The target is 8-oxo-dGTP diphosphatase.

Target sequence: MAGDAMLVVAGALLGEDGRWLMHRRPFDKHHGGLWEFPGGKVEVSEIPVKALIRELHEELGIEIEAADCEPFCFAENSPENGNPHIVILLYILRRWSGSPQALEGGELGWFTPAETDSLAKPPLDEVLTARLFAPGAEG

Starting minibinder: GKFPLKLDDDDDGTAVLNVPLLSKEEFDALSPEDQKEFLEYRQKFNEKLGEIVNAYLKRRAEAAAKR

Modelled complex:
Amino acid sequence: MAGDAMLVVAGALLGEDGRWLMHRRPFDKHHGGLWEFPGGKVEVSEIPVKALIRELHEELGIEIEAADCEPFCFAENSPENGNPHIVILLYILRRWSGSPQALEGGELGWFTPAETDSLAKPPLDEVLTARLFAPGAEG
Amino acid sequence: GKFPLKLDDDDDGTAVLNVPLLSKEEFDALSPEDQKEFLEYRQKFNEKLGEIVNAYLKRRAEAAAKR
Repeated sequence: MAGDAMLVVAGALLGEDGRWLMHRRPFDKHHGGLWEFPGGKVEVSEIPVKALIRELHEELGIEIEAADCEPFCFAENSPENGNPHIVILLYILRRWSGSPQALEGGELGWFTPAETDSLAKPPLDEVLTARLFAPGAEG
Repeated sequence: GKFPLKLDDDDDGTAVLNVPLLSKEEFDALSPEDQKEFLEYRQKFNEKLGEIVNAYLKRRAEAAAKR
């Protein structure tokens, strides 16, 4: 990919009770024990919405329609500090088929916006939750 | 158009996609023509989102290289 950024997609699933789904990584993995929005890398020949559908099926066992994927924002790290350049595209999901399960390990939790503030999260997920739950962010 | 795309740059390294988000009730209240236009817009946006992000990142990298 030109520019060398790694493009990642993530889904913010909103439950019927107003809580949002997050996934805690297994403790024996990189960033183990941290909570994040589920998702993964966009592959070379893949558009972001297709990657989101594929990743959430693999990780959570749910089916999502492309029309229900609501693009919201993206966040990126600074590549000038020796970190790989990562860009995360965040989508809001209000509908899906199936019940989310942690198919690749770790655990799932449903949290109010306020509860997410107290979760230990990777740096980019800190930015994403701040953006998603800022006043007036609902559109 | 009725559903403009905006990117907002921020000091924390995020950009805000100003994409219209409609509740089910809001969507149902649209005229049939506006419903069709909204769905066509979302489909086109989702198909182009990767290109839009890449174009934004390229512009930023070019601006940074001028320093």

All structures and changes in binding described here are computed predictions, not laboratory measurements.

What do the binder swaps D10F, L21M and K24R do together? Loop residue L21 touches target F72, while D10 in the first strand and K24 in the first helix have no steady partner.

Prediction: The mutant ranks higher than the start and becomes the incumbent. F10 lies against target R131, M21 meets target E70, and R24 forms a salt bridge with target D68 while sitting beside the like-charged R95. These contacts may help, but no single swap can be credited.

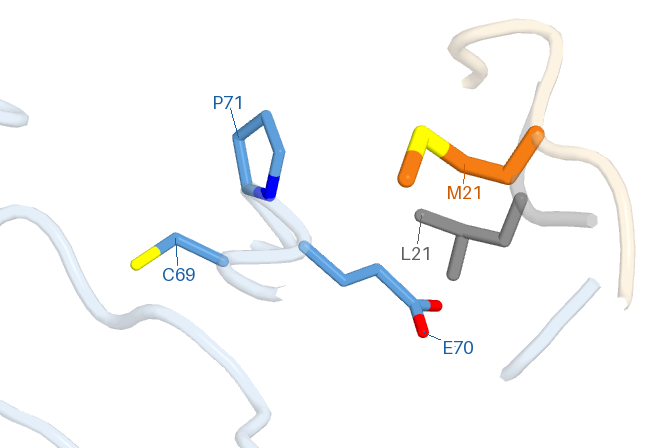
L21M near target C69, E70 and P71, with the old binder overlaid on the new pose, the old side chain gray, the new one orange and target residues blue. The close-ups each come from a single predicted structure, whose polar contacts are dashed; the text goes by what most predictions agree on, which may be fewer bonds.

How does V16R with V19Q compare? V16, in the binder's second strand, touches target F72 and R131; loop residue V19 has no consistent contact here.

Prediction: Predicted affinity decreases, and the incumbent stays. R16 keeps only target F72, while Q19 rests on target P71 and hydrogen-bonds to its backbone. Either the lost R131 contact or a polar group beside the proline could be responsible.

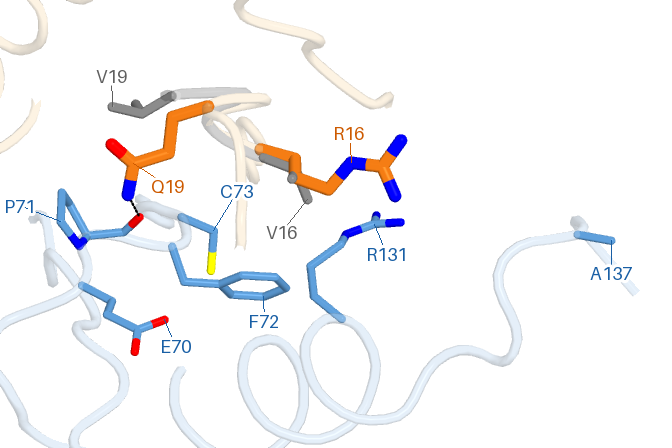
V16R and V19Q with target P71, F72 and R131.

What about T14S alone? In the second strand, T14 contacts target A75 and V127 and hydrogen-bonds to target R131.

Prediction: This mutant scores above the incumbent and replaces it. S14 touches target A75 and R131. Removing a methyl group may let the strand settle more comfortably, although the contacts show no obvious gain.

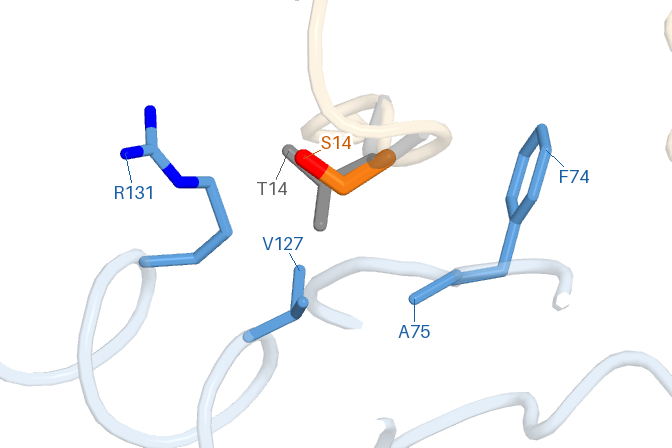
T14S with target F74, A75, V127 and R131.

What follows from S14Y and R24Q? S14 sits against target A75 and R131, and R24 against target R95.

Prediction: Predicted affinity is far lower, so neither swap is kept. Y14 touches target A75 and V127, Q24 has no stable partner, and the binder shifts, losing the salt bridge from its D12 to target R131. The tyrosine may be too bulky, but R24Q could also contribute.

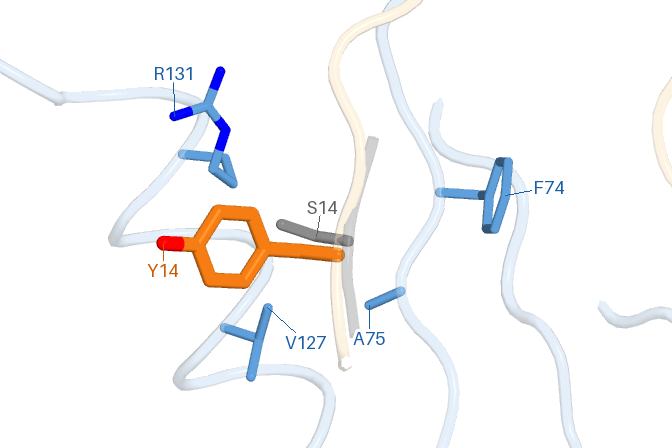
S14Y with target F74, A75, V127 and R131.

Does Y41F change anything? Y41 lies in the binder's second helix, without regular target contact.

Prediction: The ranking is about the same, and Y41 stays. F41 also makes no lasting contact, suggesting that the hydroxyl matters little to the interface.

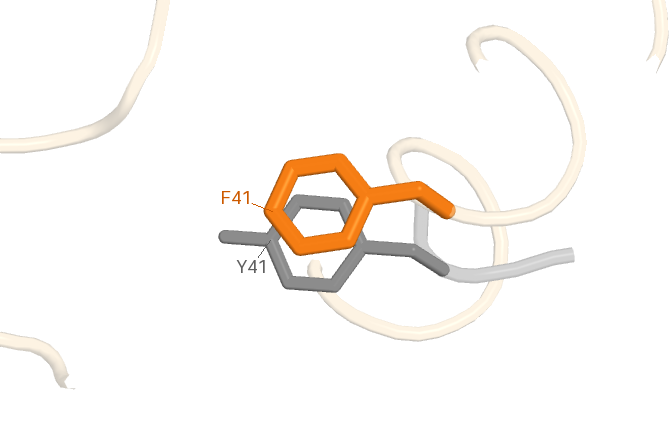
Y41F, with no target residue close enough to draw.

Where do L17P and L49M leave the design? Strand residue L17 touches target P71, F72 and F74 and shares a backbone hydrogen bond with F72. L49, in the second helix, touches target P71 and L89.

Prediction: The mutant ranks far lower and is dropped. M49 adds target F74, but P17 loses the leucine's contacts and the binder moves. Proline has no backbone NH to donate, so disrupted strand pairing is the likely cause.

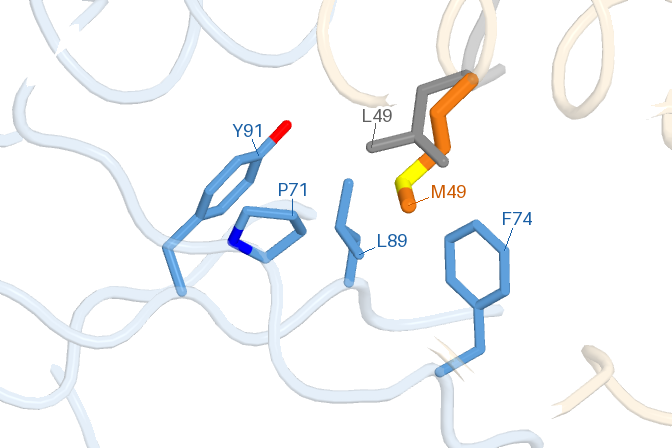
L49M among target P71, F74, L89 and Y91.

How do F3Y and A15V fare? Loop residue F3 has no steady contact. A15, in the second strand, touches target F74 and pairs with its backbone.

Prediction: Predicted affinity increases, and both swaps carry forward. Y3 remains unengaged, while V15 keeps both interactions with F74. Binder L57 now also reaches F74, and binder D12 meets target V127. Valine plausibly fills the space beside the aromatic ring better, though it is not tested alone.

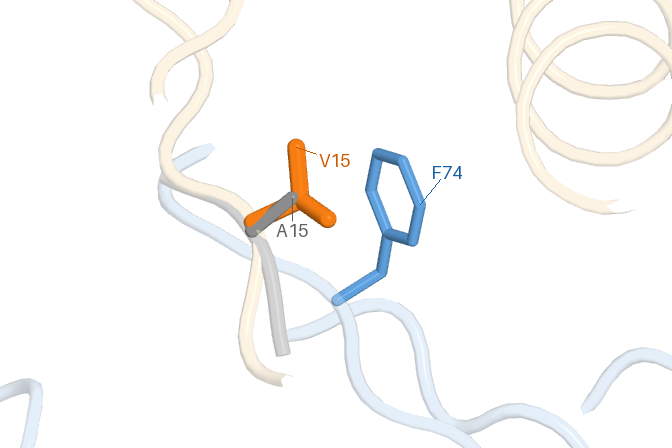
A15V beside target F74.

What if S14T and V15A restore two starting residues? S14 now hydrogen-bonds to target R131, and V15 lies against target F74.

Prediction: The pair scores far below the incumbent and is discarded. T14 touches target A75 and V127 and still bonds to R131. A15 retains its backbone pairing, but binder L57 loses target F74. Thinner packing around that ring may add to the cost of restoring threonine.

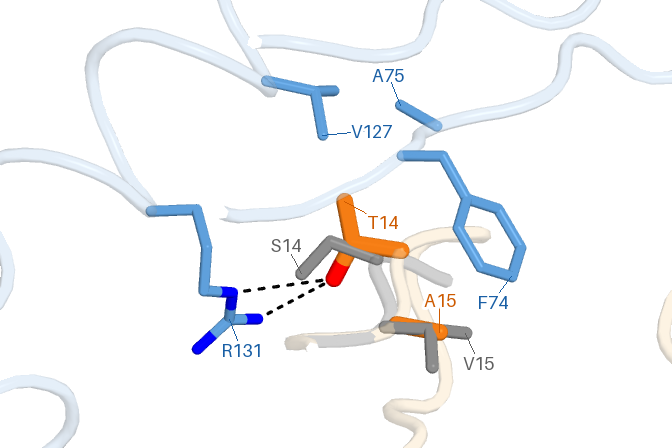
S14T and V15A with target F74, A75, V127 and R131.

And V15A with V19R? V15 contacts target F74, and in this incumbent V19 rests on target P71.

Prediction: Predicted affinity decreases sharply, so both valines stay. A15 and R19 keep those partners, yet binder L57 again loses F74. Looser packing there, a charge beside the nonpolar proline, or both may explain the drop.

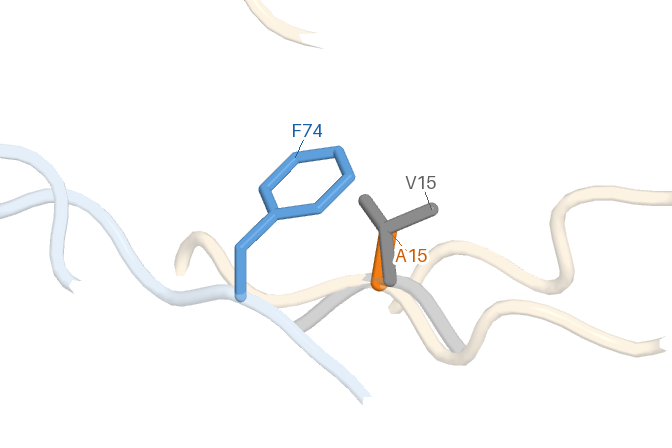
V15A beside target F74.

What comes of F10W and V53G? F10 leans on target R131, while V53, in the second helix, touches target F74 and V87.

Prediction: This mutant ranks far lower and is set aside. The binder cannot be placed reliably, so its new contacts are unknown. Glycine removes a hydrophobic side chain and tends to destabilize helices, making it a suspect, but the larger tryptophan cannot be excluded.

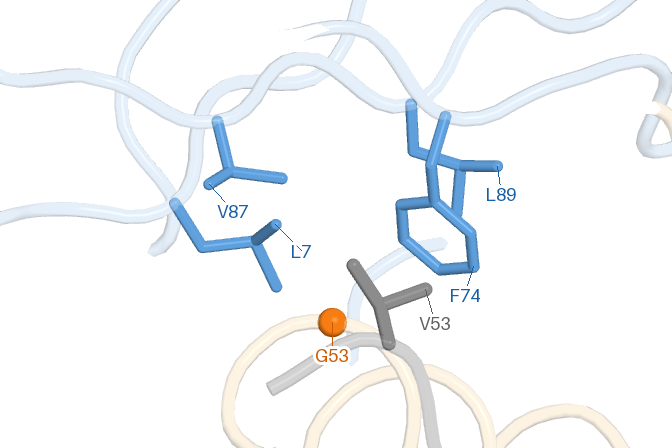
V53G with target L7, F74, V87 and L89.

How does the combination V15A, V16R and V19Q perform? V15 touches target F74, V16 target F72 and R131, and V19 target P71.

Prediction: Predicted affinity is much lower, and the incumbent holds. A15 still pairs with F74, R16 keeps only F72, and Q19 hydrogen-bonds to the P71 backbone. Binder L57 loses F74 once more, so poorer coverage of the ring may be part of the cost.

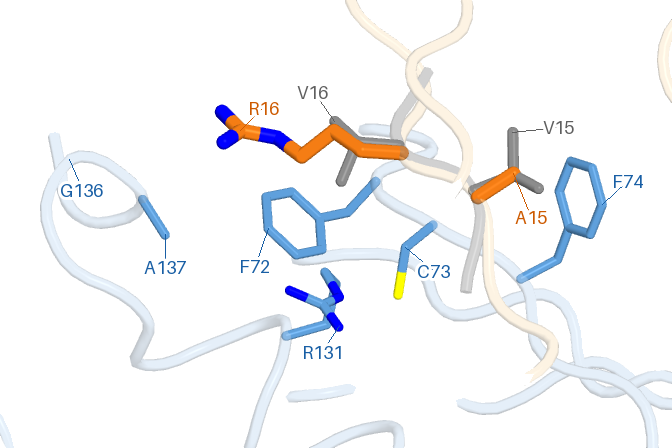
V16R and V15A with target F72, C73, F74 and R131.

What happens with G1S and V16R? G1, at the binder's N-terminus, has no regular partner; V16 contacts target F72 and R131.

Prediction: The mutant ranks higher and becomes the incumbent. S1 stays unengaged, R16 touches F72, and binder L17 gains target C73. These small changes do not clearly explain the gain. Arginine is evidently tolerated here, which casts suspicion on V19Q and V15A in the earlier R16 mutants.

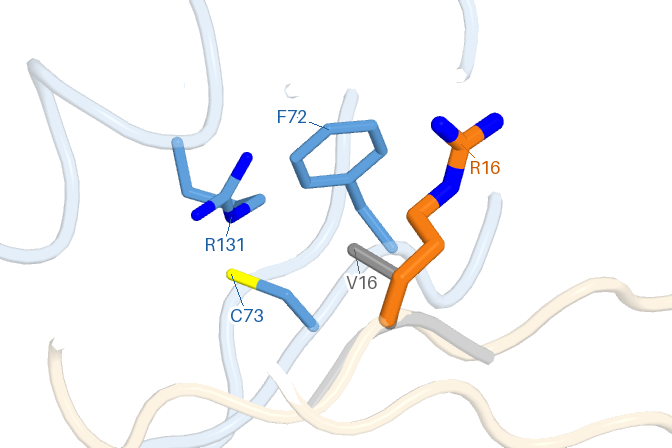
V16R with target F72, C73 and R131.

What is the effect of V15A with N18K? V15 sits against target F74, while N18, on the same strand, has no persistent contact.

Prediction: It scores below the incumbent and is not kept. A15 maintains its F74 interactions and K18 finds no partner, while binder S14 loses its packing against target R131. Every mutant returning to A15 has ranked lower, suggesting a preference for valine.

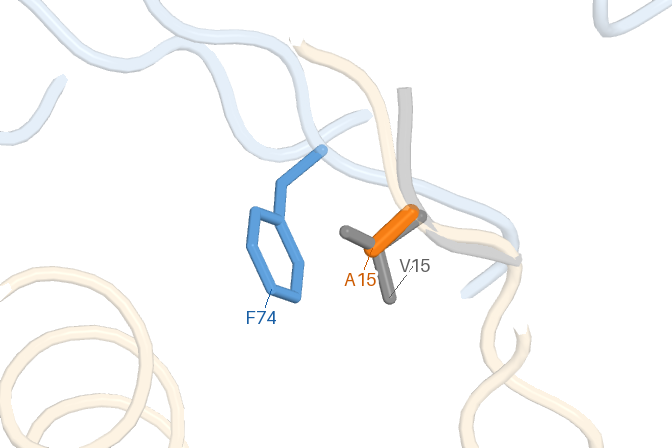
V15A next to target F74.

How does L57K do alone? L57, in the second helix, touches target F74, E76 and V87.

Prediction: Predicted affinity decreases, and leucine stays. K57 keeps E76 and V87 but loses F74, and binder R60 loses its salt bridge to E76. Despite the nearby acid, this position seems to suit a hydrophobic side chain.

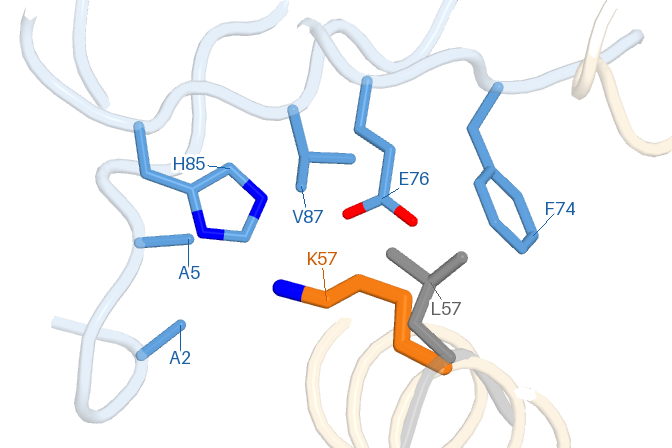
L57K with target F74, E76 and V87.

What about E47Q and K58L, both in the second helix? E47 only grazes target I47, and K58 has no steady partner.

Prediction: The mutant scores far below the incumbent and is dropped. Q47 still just brushes I47, and L58 is unengaged. Binder L49 gains target Y91 and binder L57 loses target E76, but the contacts do not explain so large a fall.

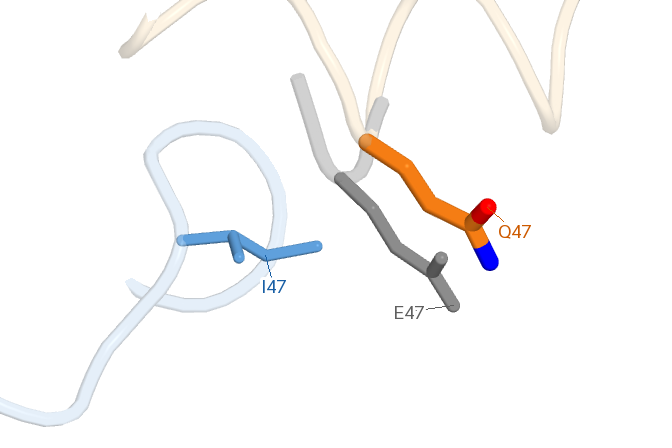
E47Q beside target I47.

How do V15Y, R24Q and R42V compare with the incumbent? V15 touches target F74, R24 touches target R95, and R42, in the second helix, hydrogen-bonds to the backbone of target C69.

Prediction: Predicted affinity is lower, so none is kept. Y15 retains F74 and hydrogen-bonds to target E76, Q24 scarcely reaches R95, and V42 has no stable contact. Binder Y56 loses F74, and binder R60 its bridge to E76. Tyrosine may crowd the helix, though the lost R42 bond could also matter.

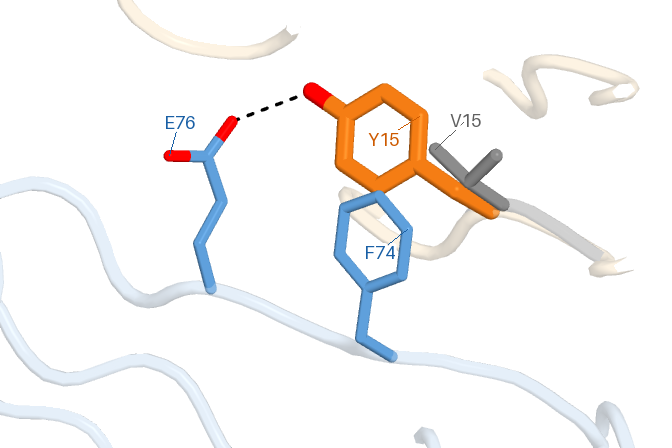
V15Y with target F74 and E76.

What does D8E do? D8 lies in the first strand, with no consistent target contact.

Prediction: The mutant scores about level with the incumbent, which stays. E8 has no steady partner either, so a longer side chain of the same charge probably changes little.

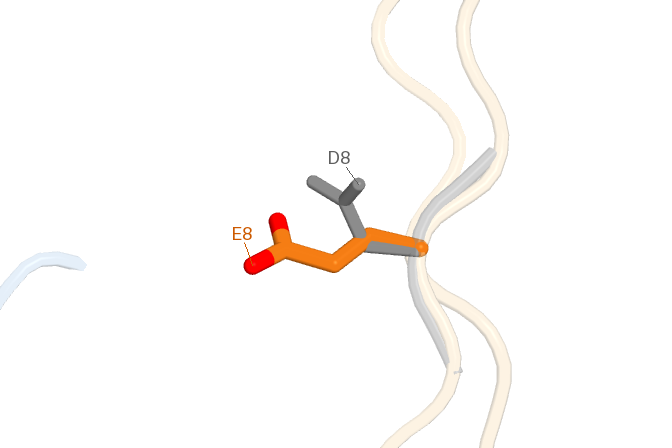
D8E, with no target residue near enough to show.

The best design overall carries G1S, F3Y, D10F, T14S, A15V, V16R, L21M and K24R. It ranks far higher than the start, and its interface is predicted with confidence.

Final sequence: SKYPLKLDDFDDGSVRLNVPMLSREEFDALSPEDQKEFLEYRQKFNEKLGEIVNAYLKRRAEAAAKR

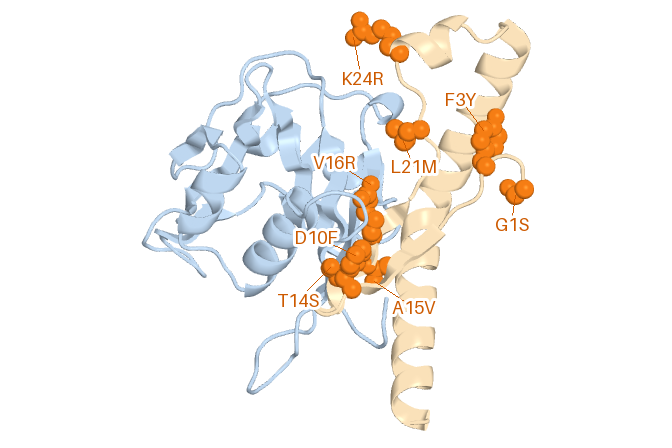
The final complex, with the target pale blue, the binder pale orange and side chains that differ from the start as orange spheres.

Against this target, the predictions favor a binder strand whose positions 15 and 17 pair with the backbone of target F74 and F72. They also favor hydrophobic cover for the F74 ring, supplied by binder L7, V15, L17, V53, Y56 and L57, and for target P71, supplied by binder L17, V19, F45 and L49.

Around that core, the favored design places a small serine at 14, with F10 and acidic D12, against target R131. Binder R60 forms a salt bridge with target E76, and binder R42 bonds to the backbone of target C69. Position 16 accepts arginine.

Single swaps argue against threonine at 14 and lysine at 57. With less certainty, because the swaps came in combination, the predictions also favor avoiding tyrosine at 14, alanine or tyrosine at 15, proline at 17, glutamine or arginine at 19, glutamine at 24, glycine at 53, and the pairing of E47Q with K58L.